# Minibinder variants against the HypA maturation factor

A phenylalanine in a β-strand of the target offered both its backbone and its ring to the starting minibinder. That target was the hydrogenase maturation factor HypA from Planctomycetota. All structures and binding outcomes here were computed, and none was measured in an assay.

Target sequence: MHETSLVRSLVRQVDQIATDHDANADAVQDITIEIGPLSGVEPELVRMAYDQLCYQEPRPPATLTIELSSLQVRCLDCESDTELQDFMFRCGQCHSGRVRVISGDEFRLLSITFEEGATLA

Starting binder, the first working design: MSKKRKIEPNIIILKMSELFKELVAVLSNANENSNEEVQEAIDEFLENIGSFTIDEVRFMVKYVKWILKNLKFSPELEKIIKDFLKKLEEYLAQ

This is the structural model for those sequences.
Amino acid sequence: MHETSLVRSLVRQVDQIATDHDANADAVQDITIEIGPLSGVEPELVRMAYDQLCYQEPRPPATLTIELSSLQVRCLDCESDTELQDFMFRCGQCHSGRVRVISGDEFRLLSITFEEGATLA
Amino acid sequence: MSKKRKIEPNIIILKMSELFKELVAVLSNANENSNEEVQEAIDEFLENIGSFTIDEVRFMVKYVKWILKNLKFSPELEKIIKDFLKKLEEYLAQ
């Protein structure tokens, strides 16, 4: 349910952006999103929800590309940045647990691609 | 051939709150010397639980279950974290 509602909201925003740029929503070809490990969003569930939504539609949908951001923290003690491979929030240089998340906490709509000049068949 | 036009809105759809991220950091670094720090962070999260979306609270449940499964805690700290999980689940059930 969570990812289903997010995907519907995403598609609504994509359609609105296309309309704002004088394009038909049917002309959207590619949607690229970015999902961080600490965004509260599961990429596999987003994929499933998007595929389900598209299966229910009468036309082939836009291709959804999911990019994964890395979880990065900045040390408050030594100012080094560390890319975390798990949820162990420690600086890779000085091993301090006093770190701040600087990347990986977001779900973003990065880009859309649509076809210009498409006409009805 | 038709031409493709690319728009890069770069819109944040969801962003995890700072209080949430602070609790995650405290929990991930918890050890035998941090029971009070963990309890204080949990208490602050719970005091502000109404400011989180239901989805954020559900993700905290998933995260807390993950750390209980994958990290080792002293018996006292494990009880603190399990009590937190119970409170989160009670909140979601209402």
């Amino acid at each position: 349910m969570h990812e289903t509602s997010l995907v519907r909201s995403l598609v609504r925003q994509v359609d609105q952006i296309a309309t704002d740029h004088d394009a038909n929503a049917d002309a959207v070809q590619d949607i690229t999103i970015e999902i961080g490990p600490l965004s509260g969003v599961e990429p596999e569930l987003v994929r499933m929800a998007y595929d389900q939504l598209c299966y229910q539609e009468p036309r082939p949908p836009a291709t959804l590309t999911i990019e994964l951001s890395s979880l990065q923290v900045r040390c408050l003690d030594c100012e080094s940045d560390t890319e975390l491979q798990d949820f162990m929030f420690r600086c890779g240089q000085c091993h301090s647990g006093r770190v701040r998340v600087i990347s990986g906490d977001e779900f973003r709509l990065l880009s859309i691609t649509f076809e210009e000049g498409a006409t009805l068949a | 051939m038709s031409k493709k036009r690319k728009i890069e809105p770069n819109i944040i759809i969801l962003k995890m709150s700072e209080l949430f991220k602070e609790l995650v950091a405290v929990l991930s670094n918890a050890n035998e010397n941090s029971n009070e720090e963990v309890q204080e962070a949990i208490d602050e999260f719970l005091e502000n639980i109404g400011s989180f979306t239901i989805d954020e609270v559900r993700f905290m449940v998933k995260y807390v279950k993950w750390i209980l499964k994958n990290l080792k805690f002293s018996p006292e700290l494990e009880k603190i974290i399990k009590d937190f999980l119970k409170k989160l689940e009670e909140y979601l059930a209402q």

## Trial 1: p.Lys15His and p.Met16Asn

Predicted affinity decreased following p.Lys15His and p.Met16Asn, so neither was kept. At the end of binder strand 2, Lys15 had formed salt bridges with target Asp105 and Glu106, which His15 only grazed. Binder Asn16 traded methionine's packing against target Leu38 for a hydrogen bond to its backbone. The lost charge pairing may have mattered, but neither change was tested alone.

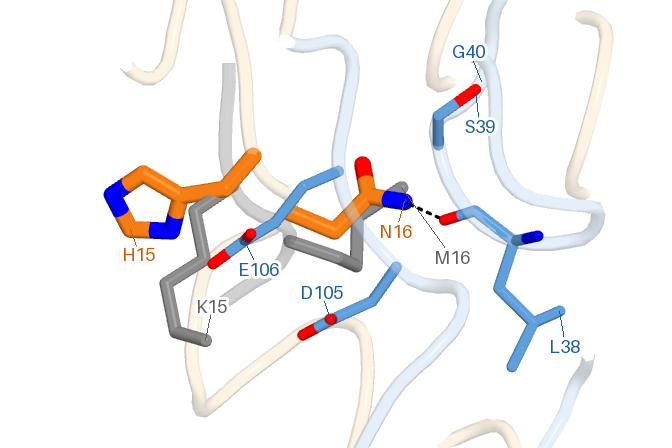
Changes p.Lys15His and p.Met16Asn, with old side chains gray, new ones orange, and target residues including Leu38, Asp105 and Glu106 blue. Throughout, dashed lines are the polar contacts of just the one model drawn; only those that persist from model to model count as bonds in the text.

## Trial 2: p.Arg5Lys

The p.Arg5Lys variant was predicted to bind about as strongly as the working design and was not adopted. In binder strand 1, lysine preserved the salt bridge to target Glu116 but lost arginine's hydrogen bond to the target His21 backbone, apparently at little cost.

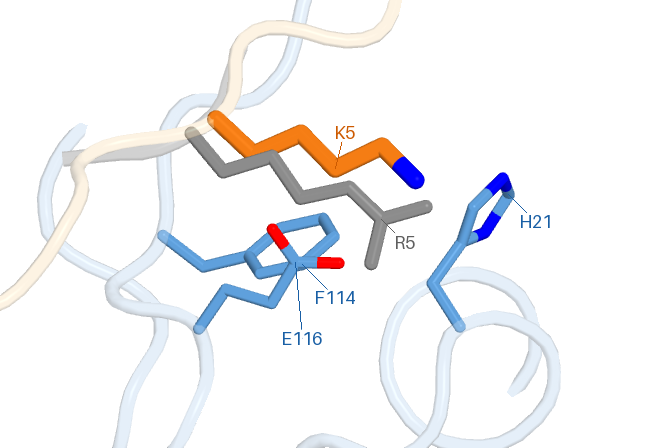
Change p.Arg5Lys beside target His21, Phe114 and Glu116.

## Trial 3: p.Arg5Leu

Introduced into the binder, p.Arg5Leu conserved predicted affinity, and the working design stood. Leucine also gave up the salt bridge, yet still lay against target His21, Phe114 and Glu116 and paired with the Phe114 backbone. Positive charge therefore seemed dispensable here.

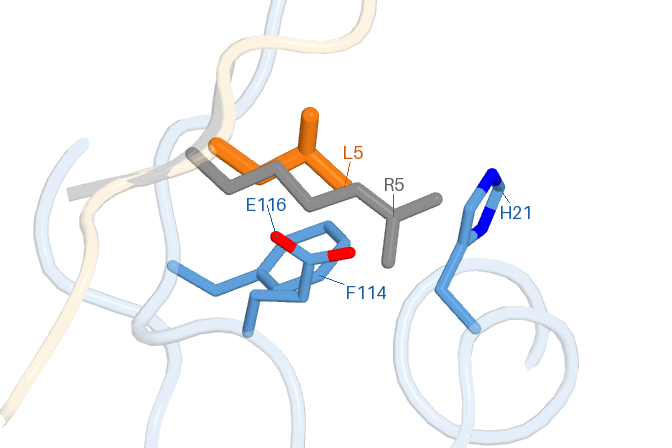
Change p.Arg5Leu with target His21, Phe114 and Glu116.

## Trial 4: p.Asn10Asp

Computed affinity was maintained after p.Asn10Asp, which was not kept. In binder strand 2, aspartate replaced hydrogen bonding to target Arg108 with a salt bridge and lost backbone pairing with target Leu110. Gain and loss may have cancelled.

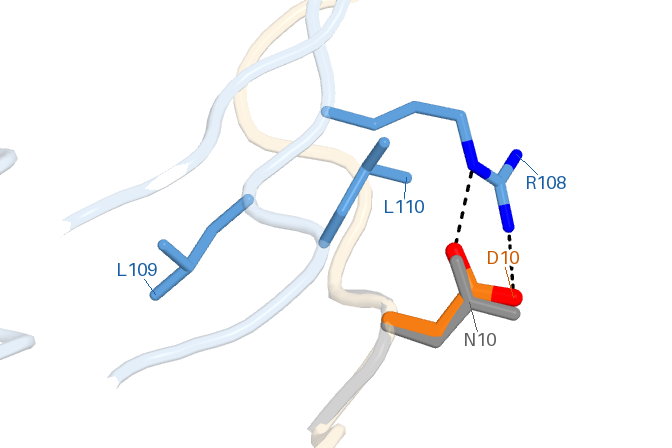
Change p.Asn10Asp near target Arg108, Leu109 and Leu110.

## Trial 5: p.Trp66Tyr

In the model, the p.Trp66Tyr variant bound more strongly than the working design and replaced it. Tryptophan in binder helix 3 had only brushed target Phe87, whereas tyrosine rested against target Met88. The smaller ring probably fitted this loop more easily.

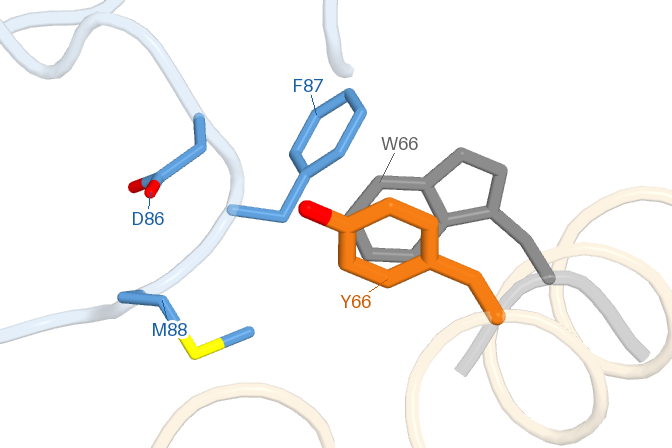
Change p.Trp66Tyr beside target Asp86, Phe87 and Met88.

## Trial 6: p.Phe59Ile

The change p.Phe59Ile compromised predicted affinity and was dropped. Phenylalanine in binder helix 3 had nestled against target Leu38 and Phe87, while isoleucine met only target Gly40. Binder Lys62 also lost its salt bridge to target Glu42. A shorter, branched side chain apparently could not fill the phenyl ring's space.

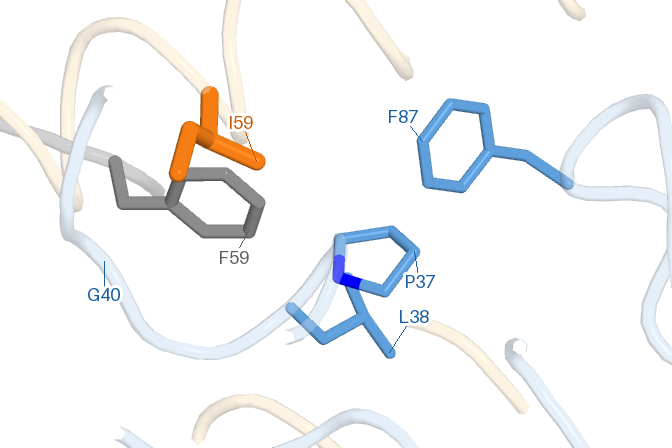
Change p.Phe59Ile among target Pro37, Leu38, Gly40 and Phe87.

## Trial 7: p.Asp55Phe

Predicted affinity increased greatly following p.Asp55Phe, which entered the working design. Aspartate in binder helix 3 had by then made only marginal contact with target His2 and Gly40. Phenylalanine covered target His2, Glu3, Leu6 and Gly40, and binder Phe20 and Ile54 gained contacts with target Leu38 and His2, respectively. Burying nonpolar surface probably helped, as may removing a negative charge near target Glu3.

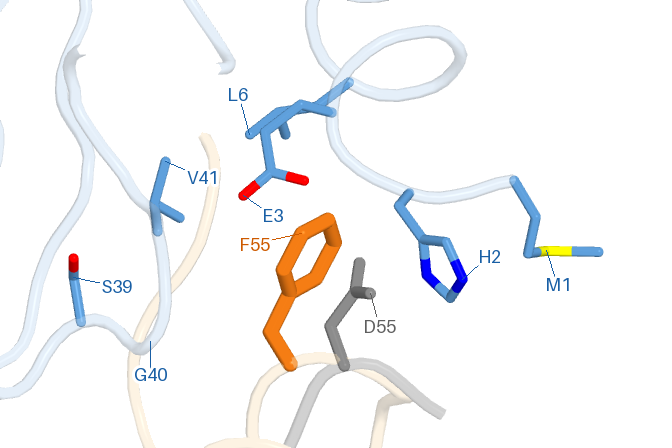
Change p.Asp55Phe with target His2, Glu3, Leu6, Gly40 and their neighbours.

## Trial 8: p.Ala25Ile and p.Asn70Lys

The variant carrying p.Ala25Ile and p.Asn70Lys was predicted to bind more strongly than the working design, and both were carried forward. Neither original residue had engaged the target consistently. Ile25, in binder helix 1, reached the hydrophobic target residues Phe89 and Val99. Lys70, in binder helix 3, formed a salt bridge with target Asp86 and lay along Met88. Both looked chemically well matched, but their contributions could not be separated.

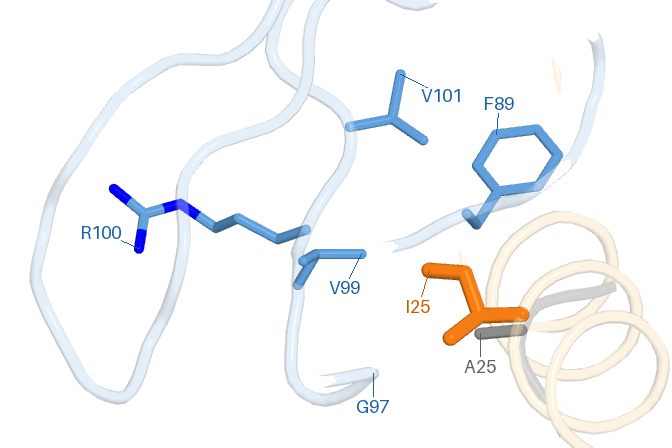
Change p.Ala25Ile near target Phe89, Val99 and Val101.

## Trial 9: p.Arg5Lys

Introduced into the updated working design, p.Arg5Lys conserved computed affinity and was again left out. Lysine lost contact with target His21 but held the Glu116 salt bridge and Phe114 backbone pairing, suggesting that this position did not need to reach the histidine.

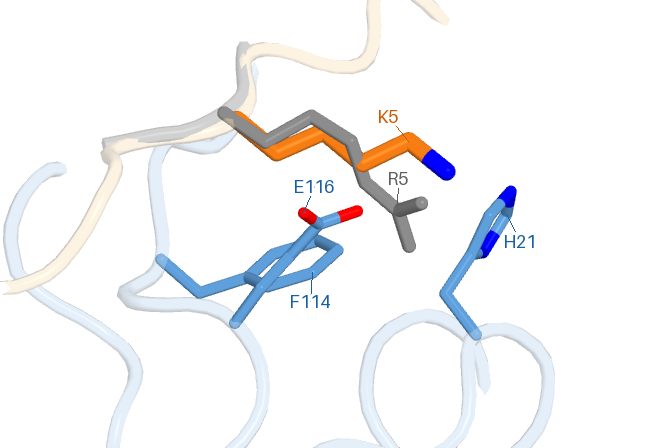
Change p.Arg5Lys alongside target His21, Phe114 and Glu116.

## Trial 10: p.Ile13Thr

Modelled affinity held steady after p.Ile13Thr, which was not adopted. Isoleucine in binder strand 2 had touched target Leu10, Phe107, Arg108 and Leu109. The smaller, polar threonine kept only the packing and backbone pairing with Phe107, which apparently sufficed.

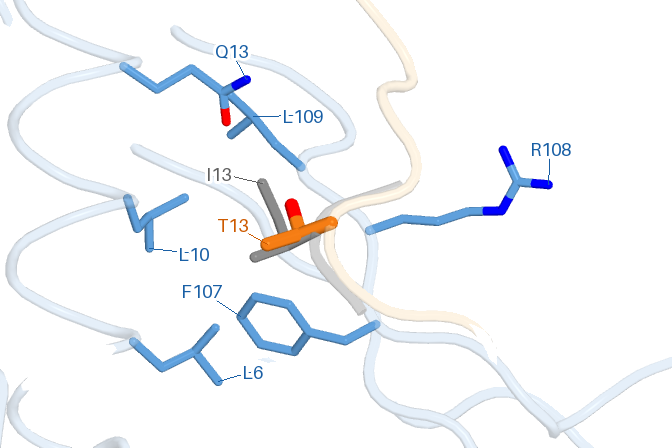
Change p.Ile13Thr among target Leu10, Phe107, Arg108 and Leu109.

## Trial 11: p.Phe59Tyr

The p.Phe59Tyr variant was predicted to bind far less strongly than the working design and was discarded. Phenylalanine had sat against target Leu38, Gly40 and Phe87, but tyrosine found no stable contact, and binder Phe20 lost target Leu38. The added hydroxyl may have lacked room or a polar partner in this nonpolar site, shifting the binder.

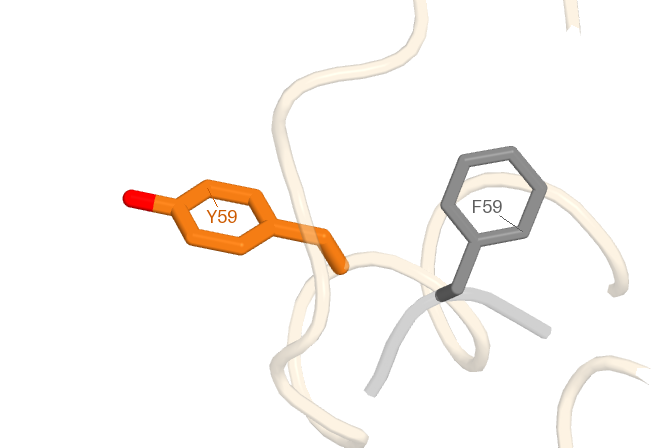
Change p.Phe59Tyr, with the old binder laid onto the new pose and no target residue near enough to draw.

## Trial 12: p.Met16Pro

Placing p.Met16Pro in the binder conserved predicted affinity, and methionine stayed. In the loop after strand 2, proline still touched target Asp105 but no longer Leu38 or Ser39. The backbone hydrogen bond with Asp105 also disappeared, consistent with proline's lack of an amide hydrogen. The contacts did not explain why these losses were tolerated.

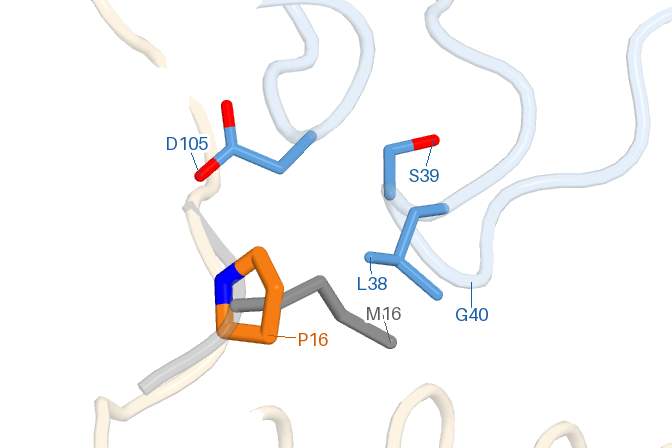
Change p.Met16Pro beside target Leu38, Ser39, Gly40 and Asp105.

## Trial 13: p.Arg58His

Predicted affinity fell sharply following p.Arg58His, so arginine remained. From binder helix 3 it had formed a salt bridge with target Glu3, whereas the shorter, mostly neutral histidine made no lasting contact. Further along that helix, Tyr66 lost its hydrogen bond to the target Phe87 backbone, and Lys70 its salt bridge to target Asp86. Arginine may thus have helped seat the whole helix.

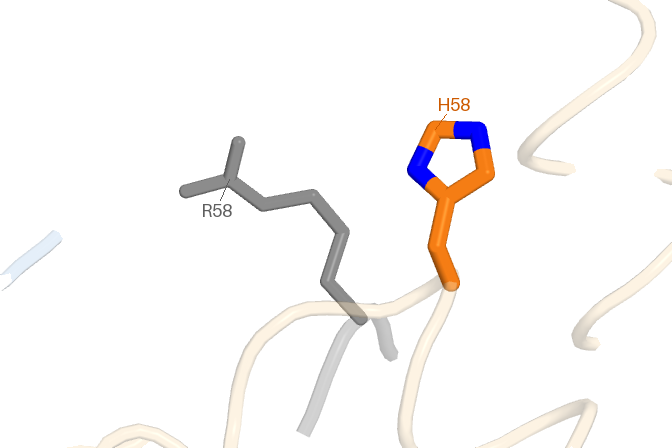
Change p.Arg58His, with the old binder superposed on the new pose and no target residue within drawing range.

## Trial 14: p.Ile7Gln and p.Leu14Tyr

With p.Ile7Gln and p.Leu14Tyr, the binder was expected to bind about as strongly as the working design, and neither was kept. Gln7, in binder strand 1, retained packing against target His21 and Phe114 and backbone pairing with Ile112, adding a hydrogen bond to His21. Tyr14, in strand 2, held target Phe107 and reached Leu6. Packing lost at binder Ile13, Met16 and Phe59 may have offset these gains.

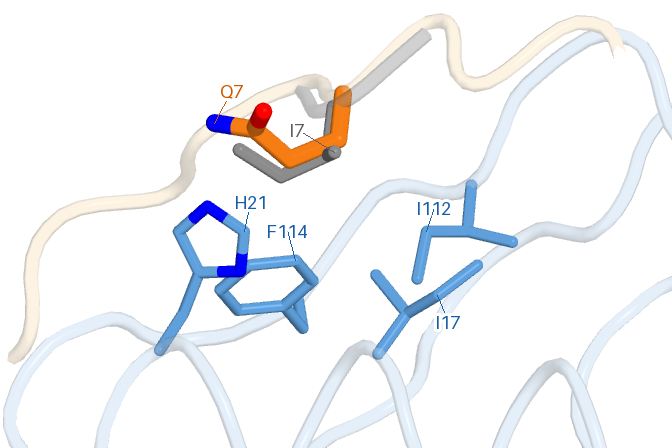
Change p.Ile7Gln with target Ile17, His21, Ile112 and Phe114.

## Trial 15: p.Lys4Met and p.Glu32Ser

Together, p.Lys4Met and p.Glu32Ser conserved computed affinity and were not carried forward. Met4, in binder strand 1, exchanged a salt bridge with target Asp30 for packing along target Thr113, Phe114 and Glu115. Ser32, in binder helix 1, gave up glutamate's salt bridge to target Arg90. Either the bridges contributed little or the new packing compensated.

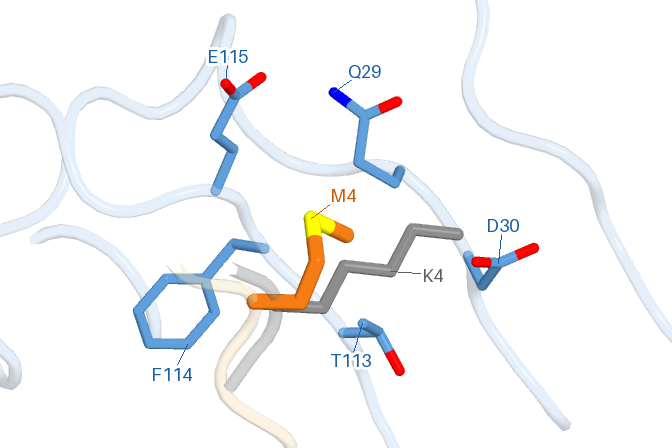
Change p.Lys4Met near target Gln29, Asp30, Thr113, Phe114 and Glu115.

## Trial 16: p.Glu32Gln

Predicted affinity was maintained following p.Glu32Gln, leaving the working design unchanged. A neutral hydrogen bond replaced the salt bridge to target Arg90, again suggesting that this charge was optional.

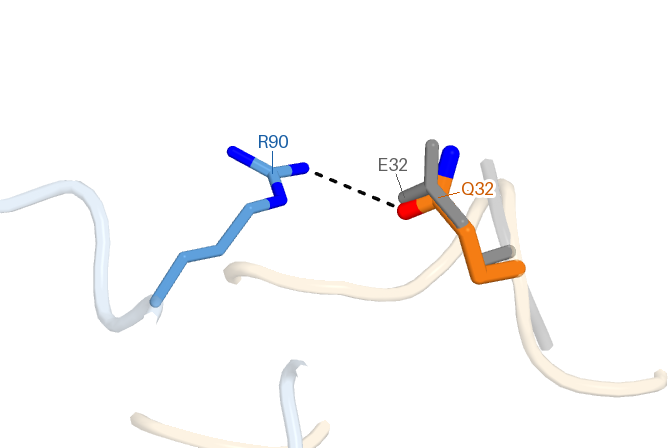
Change p.Glu32Gln beside target Arg90.

## Trial 17: p.Ile12Val and p.Leu71Asn

The variant with p.Ile12Val and p.Leu71Asn was modelled as binding about as strongly as the working design and was not adopted. Val12, in binder strand 2, preserved isoleucine's contacts with target Glu106 and Arg108. Asn71, in the loop after binder helix 3, largely surrendered leucine's contact with target Met88, perhaps cheaply because binder Lys70 still lay against it.

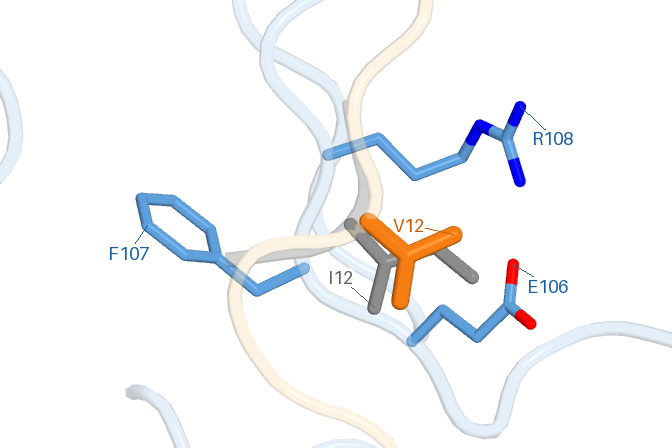
Change p.Ile12Val with target Glu106, Phe107 and Arg108.

## The design with p.Ala25Ile, p.Asp55Phe, p.Trp66Tyr and p.Asn70Lys

The working design from trial 8 ranked best in the series, with predicted binding far stronger than the starting binder's and a confidently modelled interface.

Final sequence: MSKKRKIEPNIIILKMSELFKELVIVLSNANENSNEEVQEAIDEFLENIGSFTIFEVRFMVKYVKYILKKLKFSPELEKIIKDFLKKLEEYLAQ

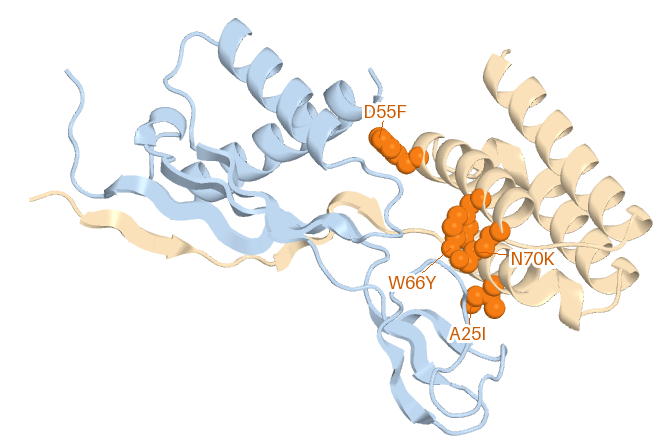
The whole final complex, with the target pale blue, the binder pale orange and side chains that differ from the start as orange spheres.

## What the predictions favored

The favored binder paired its strands with the target backbone between Asp105 and Glu116. Side chains along these strands tolerated considerable variation, although the joint change at binder Lys15 and Met16 lowered predicted affinity, a reason to keep lysine beside target Asp105 and Glu106.

The largest predicted effects came from binder helix 3. The models favored phenylalanine at position 55 against the target's N-terminal helix, arginine at 58 reaching target Glu3, and phenylalanine at 59 against target Leu38 and Phe87. Around the target loop from Asp86 to Phe89, they preferred tyrosine to tryptophan at binder position 66, along with hydrophobic Ile25 and cationic Lys70, which were tested only together. They argued against leaving aspartate at binder position 55, placing histidine at 58, or replacing Phe59 with isoleucine or, especially, tyrosine.